# Minibinder design review: DUF1311 domain-containing protein

The target was a DUF1311 domain-containing protein from Fluviicola.

Target sequence: MFKYIFFLVWIFTFNADAQNVVSVHLEDVFCQLDSYNLLICTYDSVENRIRLYDDSIYDHFPRGCTLGWDEARCEKWNSDHERLVREQELVWANASLMIDSLNNEVKNELKSISEQYCLLNKIDLFLTSDEPPLFGITPKDVSEEFAAYILSLK

Starting binder: MRRISFAVRYALRKLRQMLKKTGSEKVEKLIEEIEENPDNPEILIRFFLALLNDGSFAFIFAR

Here is the predicted structure of the unmutated complex.
């Protein structure tokens, strides 16, 4: 009876302990990742292309088919307007797929680098800045060291 | 009136999908914050953090 209680306490104590717990504020790290910088440049590139379509749609047809246009002119205006809108929607759809893929690349790169960092530094638990504290344990903030590690891999 | 950027529209679309899937109050609050201030330069960082934390990004290494 007494030995079973001791054994259970030993098991729970051993399994509950996480040694060498760190945290990283990822917002301080993203600019070091080439994949994140590509993601940001892609957002800018897409924004410029979407804006060109917005400008073309607005400048081409600020009023649409107004009174006094003949039927043929109105039909051409509607056709051109619908074409520009469809083209912009295709740009949006293609950009969304590309951004989805880039998000995954950043996630995978970060996972790979954090795994290597943890192996090299004997870290048992690597937490992001959004993780809650663990049962009164205050993780060591290693954001600066981790950012320097990423730079050393370049 | 300023047009809402592609980045903000994309982020809101993804966050609304995450909200439908998870019901997360953190995601709901982030959507509200973005809608209140779509010109905030920190939107992309906060959105990407939300994407990472949807799956919880914690590693345990025994060695």
């Amino acid at each position: 009876m007494f030995k079973y209680i001791f054994f259970l306490v030993w098991i729970f104590t051993f399994n509950a302990d996480a040694q060498n717990v760190v945290s990283v504020h990822l917002e301080d790290v993203f600019c070091q990742l080439d994949s994140y910088n590509l993601l940001i440049c892609t957002y800018d590139s897409v924004e410029n292309r979407i804006r060109l379509y917005d400008d073309s749609i607005y400048d081409h047809f600020p009023r649409g088919c107004t009174l006094g246009w003949d039927e043929a002119r109105c039909e051409k205006w509607n056709s051109d307007h619908e074409r520009l809108v469809r083209e912009q929607e295709l740009v949006w759809a293609n950009a969304s797929l590309m951004i989805d893929s880039l998000n995954n690349e950043v996630k995978n790169e970060l996972k790979s680098i954090s795994e290597q960092y943890c192996l090299l530094n004997k870290i048992d638990l690597f937490l992001t800045s959004d993780e809650p504290p663990l049962f009164g344990i205050t993780p060591k903030d290693v954001s600066e060291e981790f950012a320097a590690y990423i730079l050393s891999l370049k | 009136m300023r047009r809402i950027s592609f980045a903000v529209r994309y982020a809101l679309r993804k966050l609304r999908q995450m909200l439908k899937k998870t019901g997360s109050e953190k995601v709901e609050k982030l959507i509200e914050e973005i809608e209140e201030n779509p010109d905030n330069p920190e939107i992309l960082i906060r959105f990407f953090l939300a994407l990472l934390n949807d799956g919880s990004f914690a590693f345990i290494f025994a060695r």

All structures and binding effects described here were computed, and none was measured.

## The first helix and the C-terminal strand

The first mutant carried the binder swaps R3N and A7W. R3, in the N-terminal loop, formed a salt bridge with target D54, and A7, in helix 1, rested against target Y43. The pair was predicted to weaken binding and was dropped. N3 found no steady partner, and although W7 still met target Y43, binder Y10 lost its contact with that ring. The missing charge, crowding by the indole, or both could explain the result.

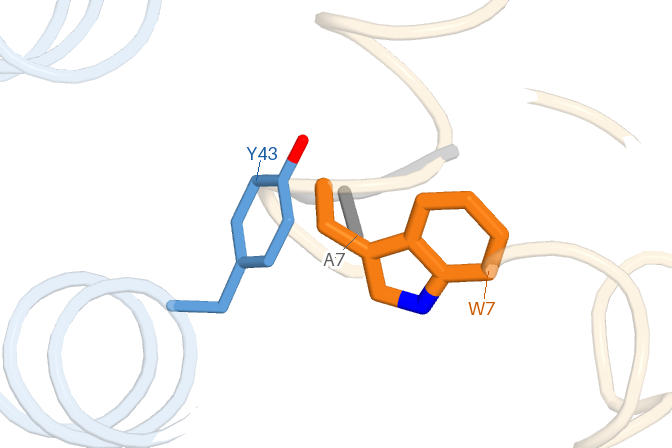
A7W beside target Y43, with the old side chain gray, the new one orange and target residues blue. The close-ups each come from a single predicted structure, whose polar contacts are dashed; the description keeps to bonds found in a majority of the models.

F57Y and F61V changed a loop residue that grazed target L127 and T128 and a strand residue that lay against target E115, C118 and L119. Predicted binding was about the same, so the starting design stayed. Y57 had no lasting contact, V61 only brushed target D124 through F126, and binder F59 and I60 lost packing. The contacts did not explain why this cost so little.

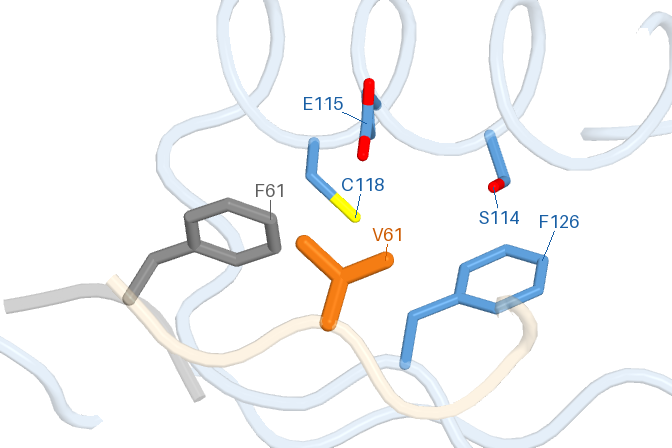
F61V near target S114, E115, C118 and F126, with the old binder laid onto the new pose.

The next mutant combined S5G and Y10L. Loop residue S5 hardly reached target E47, while Y10, in helix 1, sat against target Y43, S96 and I99 and hydrogen-bonded to D100 and N103. The mutant was predicted to bind far more weakly and was discarded. It could not be placed reliably on the target, so its contacts were unknown. Losing tyrosine's ring and hydroxyl was a plausible cause, though glycine may also have loosened the approach to the helix.

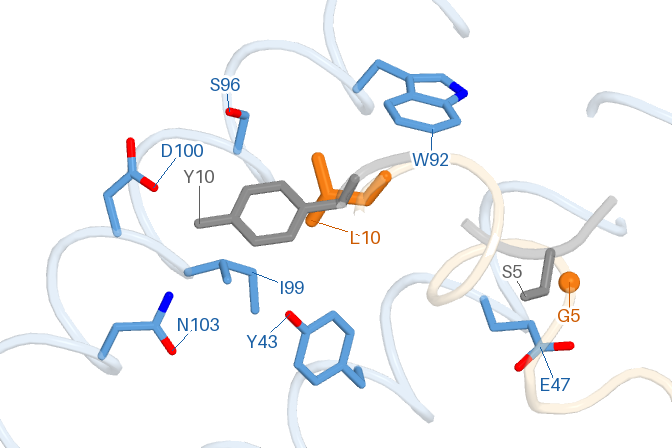
Y10L and S5G with target Y43, E47, S96, I99, D100 and N103.

L51K and F59K introduced two lysines. L51, in helix 3, leaned on target N103, and strand residue F59 met target F126 through packing and a backbone hydrogen bond. Together the swaps were predicted to destabilize the complex, and neither was kept. K51 had no steady partner, and K59 lay against target L127 without the backbone bond. Binder Y10 also lost its bond to target N103, and binder F48 its contact with target L39. Charged side chains probably suited one or both sites poorly.

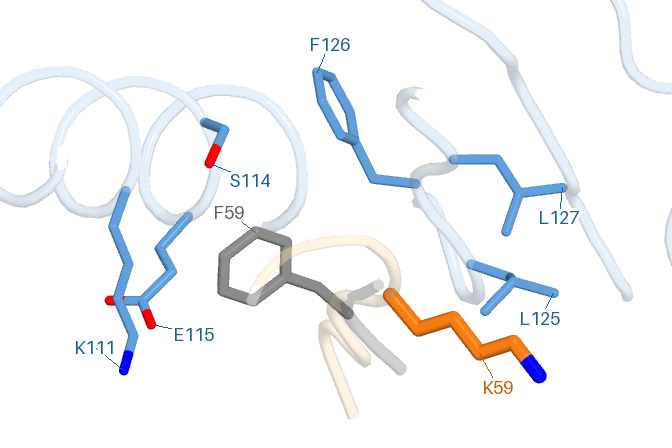
F59K among target K111, S114, E115 and L125 through L127.

R9Q and A62V altered opposite ends of the binder. R9, in helix 1, lay against target W92, and A62, just past the strand, skimmed target D124. This mutant was predicted to bind more tightly and became the best design so far. Q9 only grazed target W92, but V62 reached target C118. The strand's contacts shifted too: binder I60 traded target L125 for packing and a backbone bond with F126, while binder F61 gained target L125 and lost E115. Valine favors extended backbones and may have settled this segment, but its effect was not separated from that of R9Q.

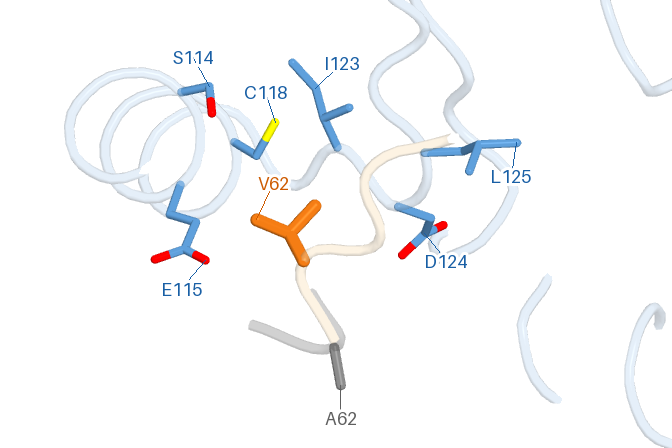
A62V near target C118, I123, D124 and L125, with the old binder laid onto the new pose.

## Helices 2 and 3 and the adjoining strand

K26Y removed a helix 2 lysine that formed a salt bridge with target E131. The swap was predicted to be harmless but brought no gain and was not kept. Y26 made no steady contact. New interactions may have compensated, including binder F57 against target E131 and a salt bridge from binder D54 to target K107.

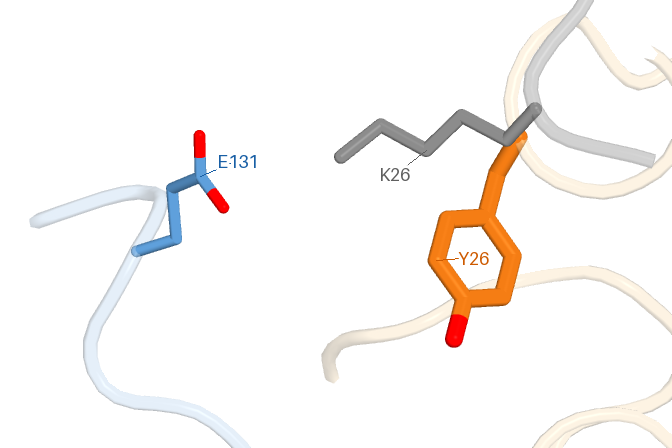
K26Y beside target E131.

F48T shrank a helix 3 residue that touched target F30, L39, N103 and V106. It was predicted to strengthen binding and was carried forward. T48 sat against target F30 and Y36, binder L44 gained target I40, and binder N53 bonded to target T128. Binder Y10 gained a bond to the backbone of target D100 while losing target Y43 and N103, and binder I60 lost its packing against target F126. The smaller side chain may have let helix 3 seat better, even though it touched less of the target itself.

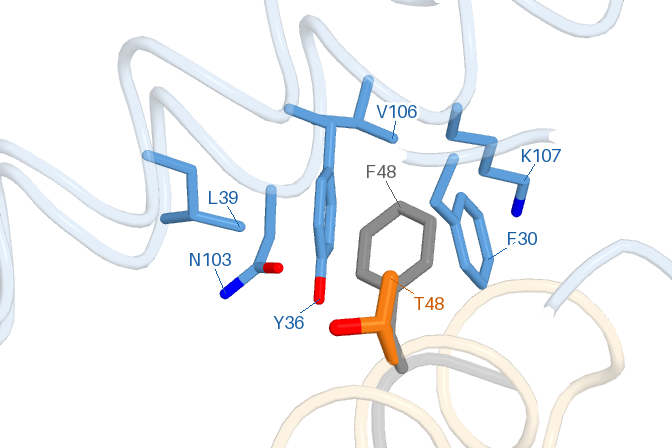
F48T among target F30, Y36, L39, N103 and V106.

F59W enlarged a strand residue that by then rested on target L127. Predicted binding hardly changed, and phenylalanine stayed. W59 reached target L110, K111 and T128 and made a backbone hydrogen bond to T128, suggesting that a larger ring could fit without adding any benefit.

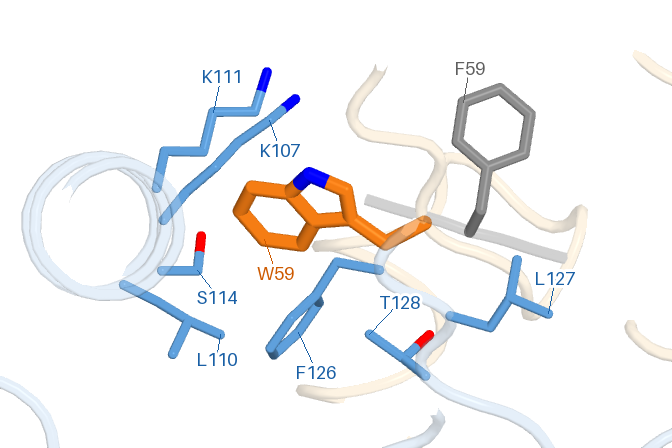
F59W with target L110, K111, L127 and T128.

I45P and L49T both fell in helix 3, where I45 touched target E27 and F30, and L49 touched target L26. The pair was predicted to stabilize the complex and joined the best design so far. P45 retained only target E27, while T49 kept target L26 and added packing and a hydrogen bond with E27. The hydroxyl probably suited this acidic neighbor, and proline can fit near the start of a helix, but neither swap was tested alone.

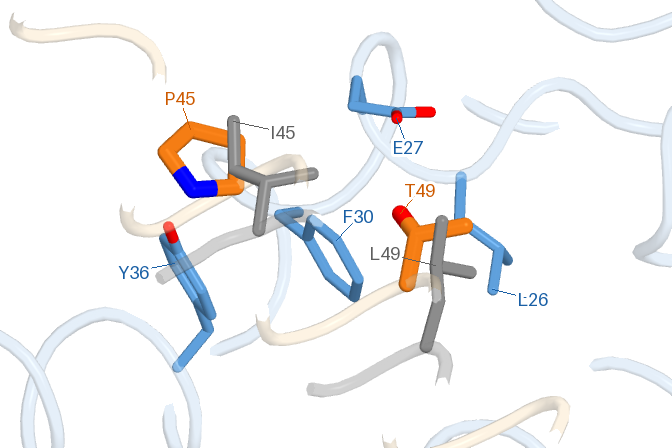
I45P and L49T facing target L26, E27, F30 and Y36.

## Along the target's strand

I60P and F61L changed adjacent strand residues. I60 contacted target K111, S114, E115 and F126 and shared a backbone bond with F126, while F61 now lay against target W10 and F14. The mutant was predicted to bind about as tightly and was not adopted. P60, which lacks an amide hydrogen, lost the bond and rested on target L125. L61 met target C118 and formed a backbone bond with D124, which may have offset the loss.

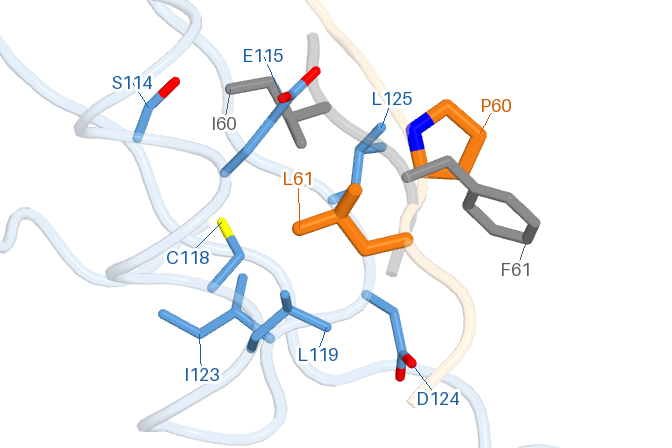
I60P and F61L near target C118, D124 and L125, with the old binder laid onto the new pose.

Another mutant paired I60P, at the same strand site, with N53Q in helix 3, where N53 bonded to both the backbone and side chain of target T128. The predicted effect was neutral, and neither swap was retained. Q53 kept the side-chain bond, while P60 only brushed target F126. Binder F59 gained packing against that ring, perhaps filling in.

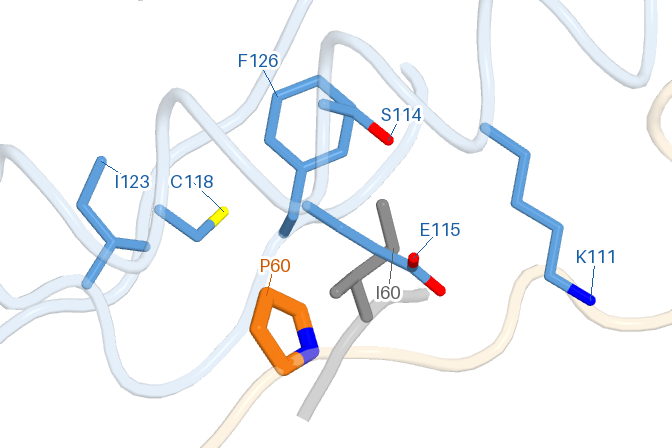
I60P among target K111, S114, E115 and F126.

F61L and R63Q replaced the ring beside target W10 and F14 and the terminal arginine that formed a salt bridge with target D124. They were predicted to be harmless, and the best design so far stood. L61 shifted to target S114, E115 and F126, and Q63 scarcely reached D124. The tail seemed to have several comparable arrangements.

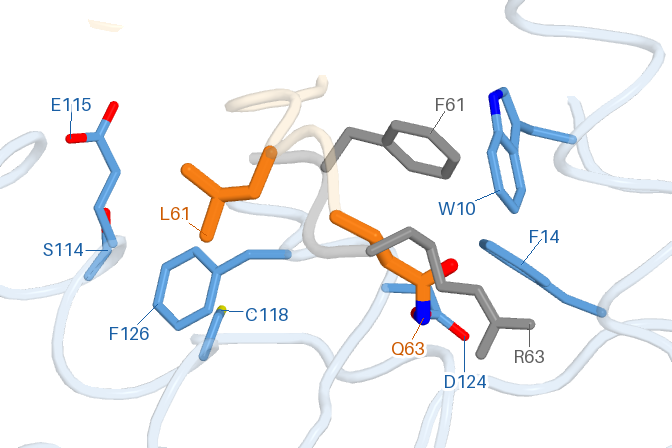
F61L and R63Q with target W10, F14, S114, E115, D124 and F126.

K26Y and R63Q together removed the binder charges paired with target E131 and D124. Predicted binding stayed level, and the swaps were set aside. Neither new residue held a steady contact, suggesting that these salt bridges contributed little, as is common for pairs exposed to water.

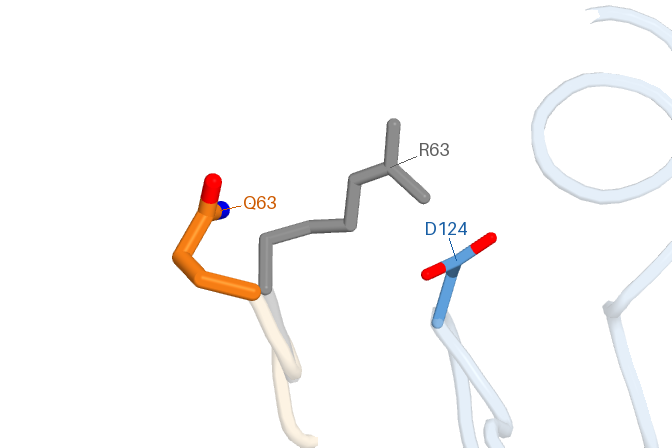
R63Q beside target D124.

## The helical face and the flanking loops

R2Q and L44N changed a loop residue with no steady partner and a helix 3 leucine seated against target I40 and Y43. The mutant was predicted to weaken binding greatly and was rejected. Neither new residue engaged the target, and gains between binder Y10 and target N103 and between binder R13 and target W92 did not compensate. A polar amide facing a hydrophobic patch was the likelier cause, although L44N was not isolated.

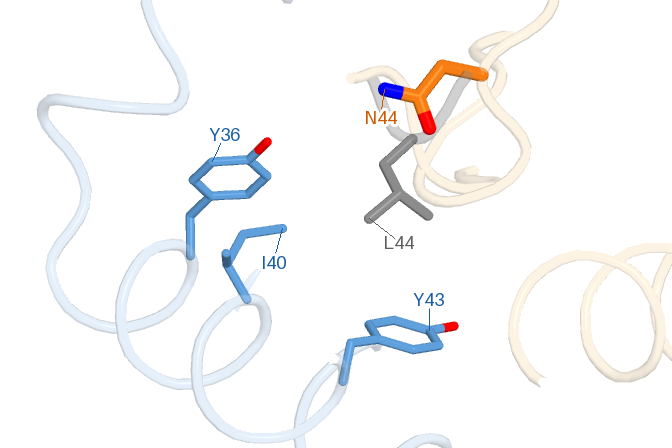
L44N facing target Y36, I40 and Y43.

F57P and F59Y replaced two rings. Loop residue F57 touched target S129, E131 and P133, while F59 touched target F7 and L125 and shared a backbone bond with F126. The complex was predicted to be about as stable, so both phenylalanines stayed. P57 kept target E131 and made a backbone hydrogen bond to S129, and Y59 moved against target K111, F126 and T128. The exchanges apparently balanced out.

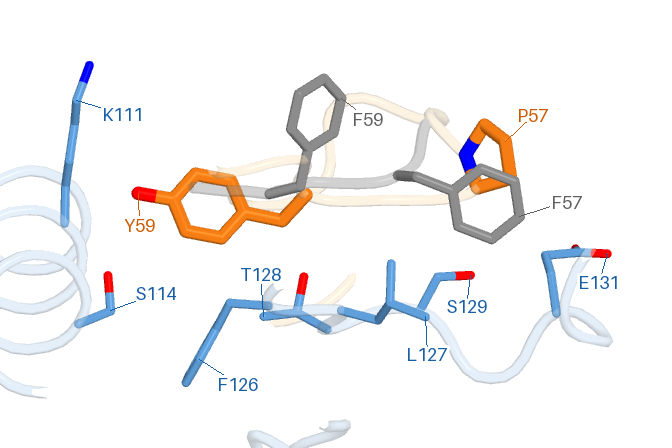
F57P and F59Y with target K111, F126, T128, S129 and E131.

R2E reversed the charge of an unengaged loop residue, and K26R changed the partner of target E131. Predicted binding was essentially unchanged, and neither was adopted. E2 stayed free, while R26 bridged to both target D130 and E131, again suggesting that charge pairing there mattered little.

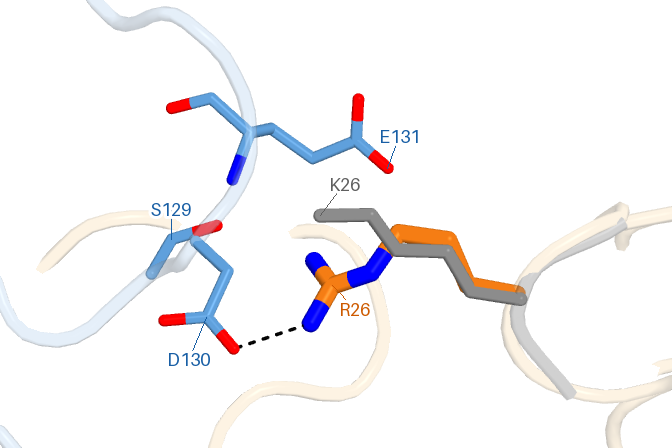
K26R near target S129, D130 and E131.

A58F and F59W added bulk where the binder's loop met its strand, at residues sharing backbone bonds with target T128 and F126, respectively. The pair was predicted to be neither helpful nor harmful and was left out. Both bonds disappeared, F58 lay against target S129, and W59 only skimmed target L125 through L127. The contacts gave no clear reason for this tolerance.

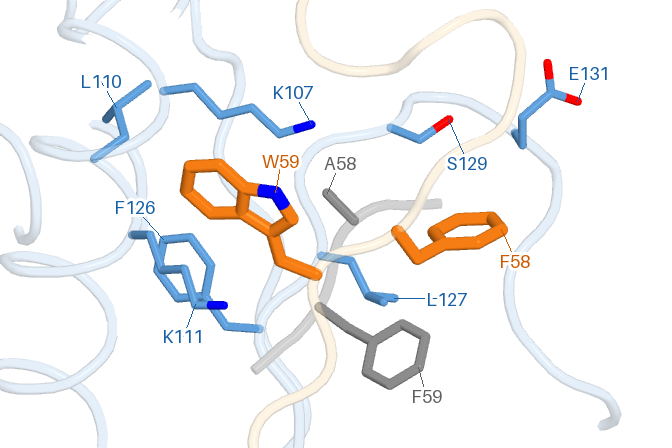
A58F and F59W with target F126, L127, S129 and E131.

K26Y was tried alone again, now on a design containing the helix 3 swaps, where K26 both touched and formed a salt bridge with target E131. It was predicted to be harmless, and lysine stayed. Y26 merely grazed target D130 and E131, consistent with a dispensable salt bridge.

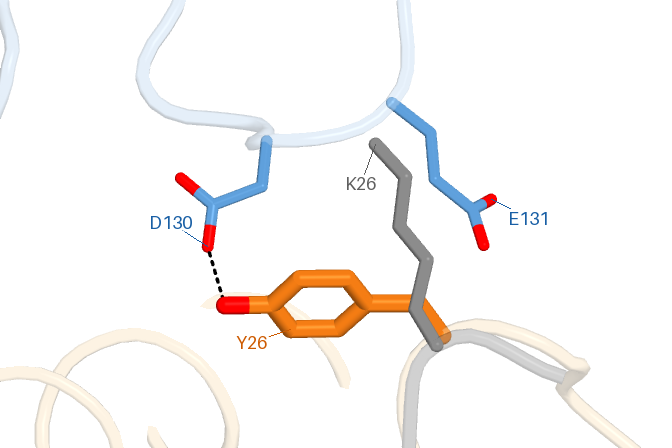
K26Y beside target D130 and E131.

## The whole interface

The best design overall carried R9Q, I45P, F48T, L49T and A62V. It was predicted to bind far more tightly than the starting binder, with a confidently modelled interface.

Final binder: MRRISFAVQYALRKLRQMLKKTGSEKVEKLIEEIEENPDNPEILPRFTTALLNDGSFAFIFVR

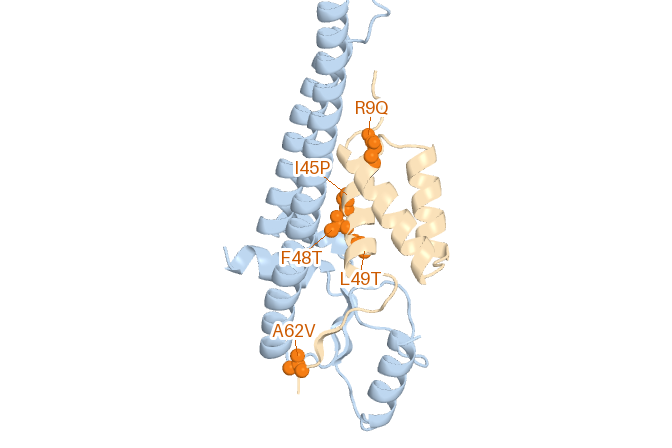
The final complex, with the target pale blue, the binder pale orange and side chains that differ from the start as orange spheres.

The predictions favored a binder that covered the target surface around I40, Y43, W92 and I99, using aromatic F6 and Y10 and hydrophobic L44, with Y10 also bonding to target D100. F6 was never varied, so its role rested on contacts alone. Facing target L26, E27, F30 and Y36, they favored compact helix 3 residues: threonine over phenylalanine at 48, and proline at 45 together with a hydrogen-bonding threonine at 49.

Binder residues 58 to 62 ran along target D124 to T128 with backbone hydrogen bonds. This stretch accepted varied uncharged side chains, and V62 was favored in combination with Q9. Extra bulk at 58 and 59 gave no predicted gain, and the salt bridges from 26 and 63 appeared optional. The changes to avoid, each seen only alongside a second swap, were leucine at 10, a polar amide at 44, lysines at 51 and 59, and tryptophan at 7 combined with the loss of R3.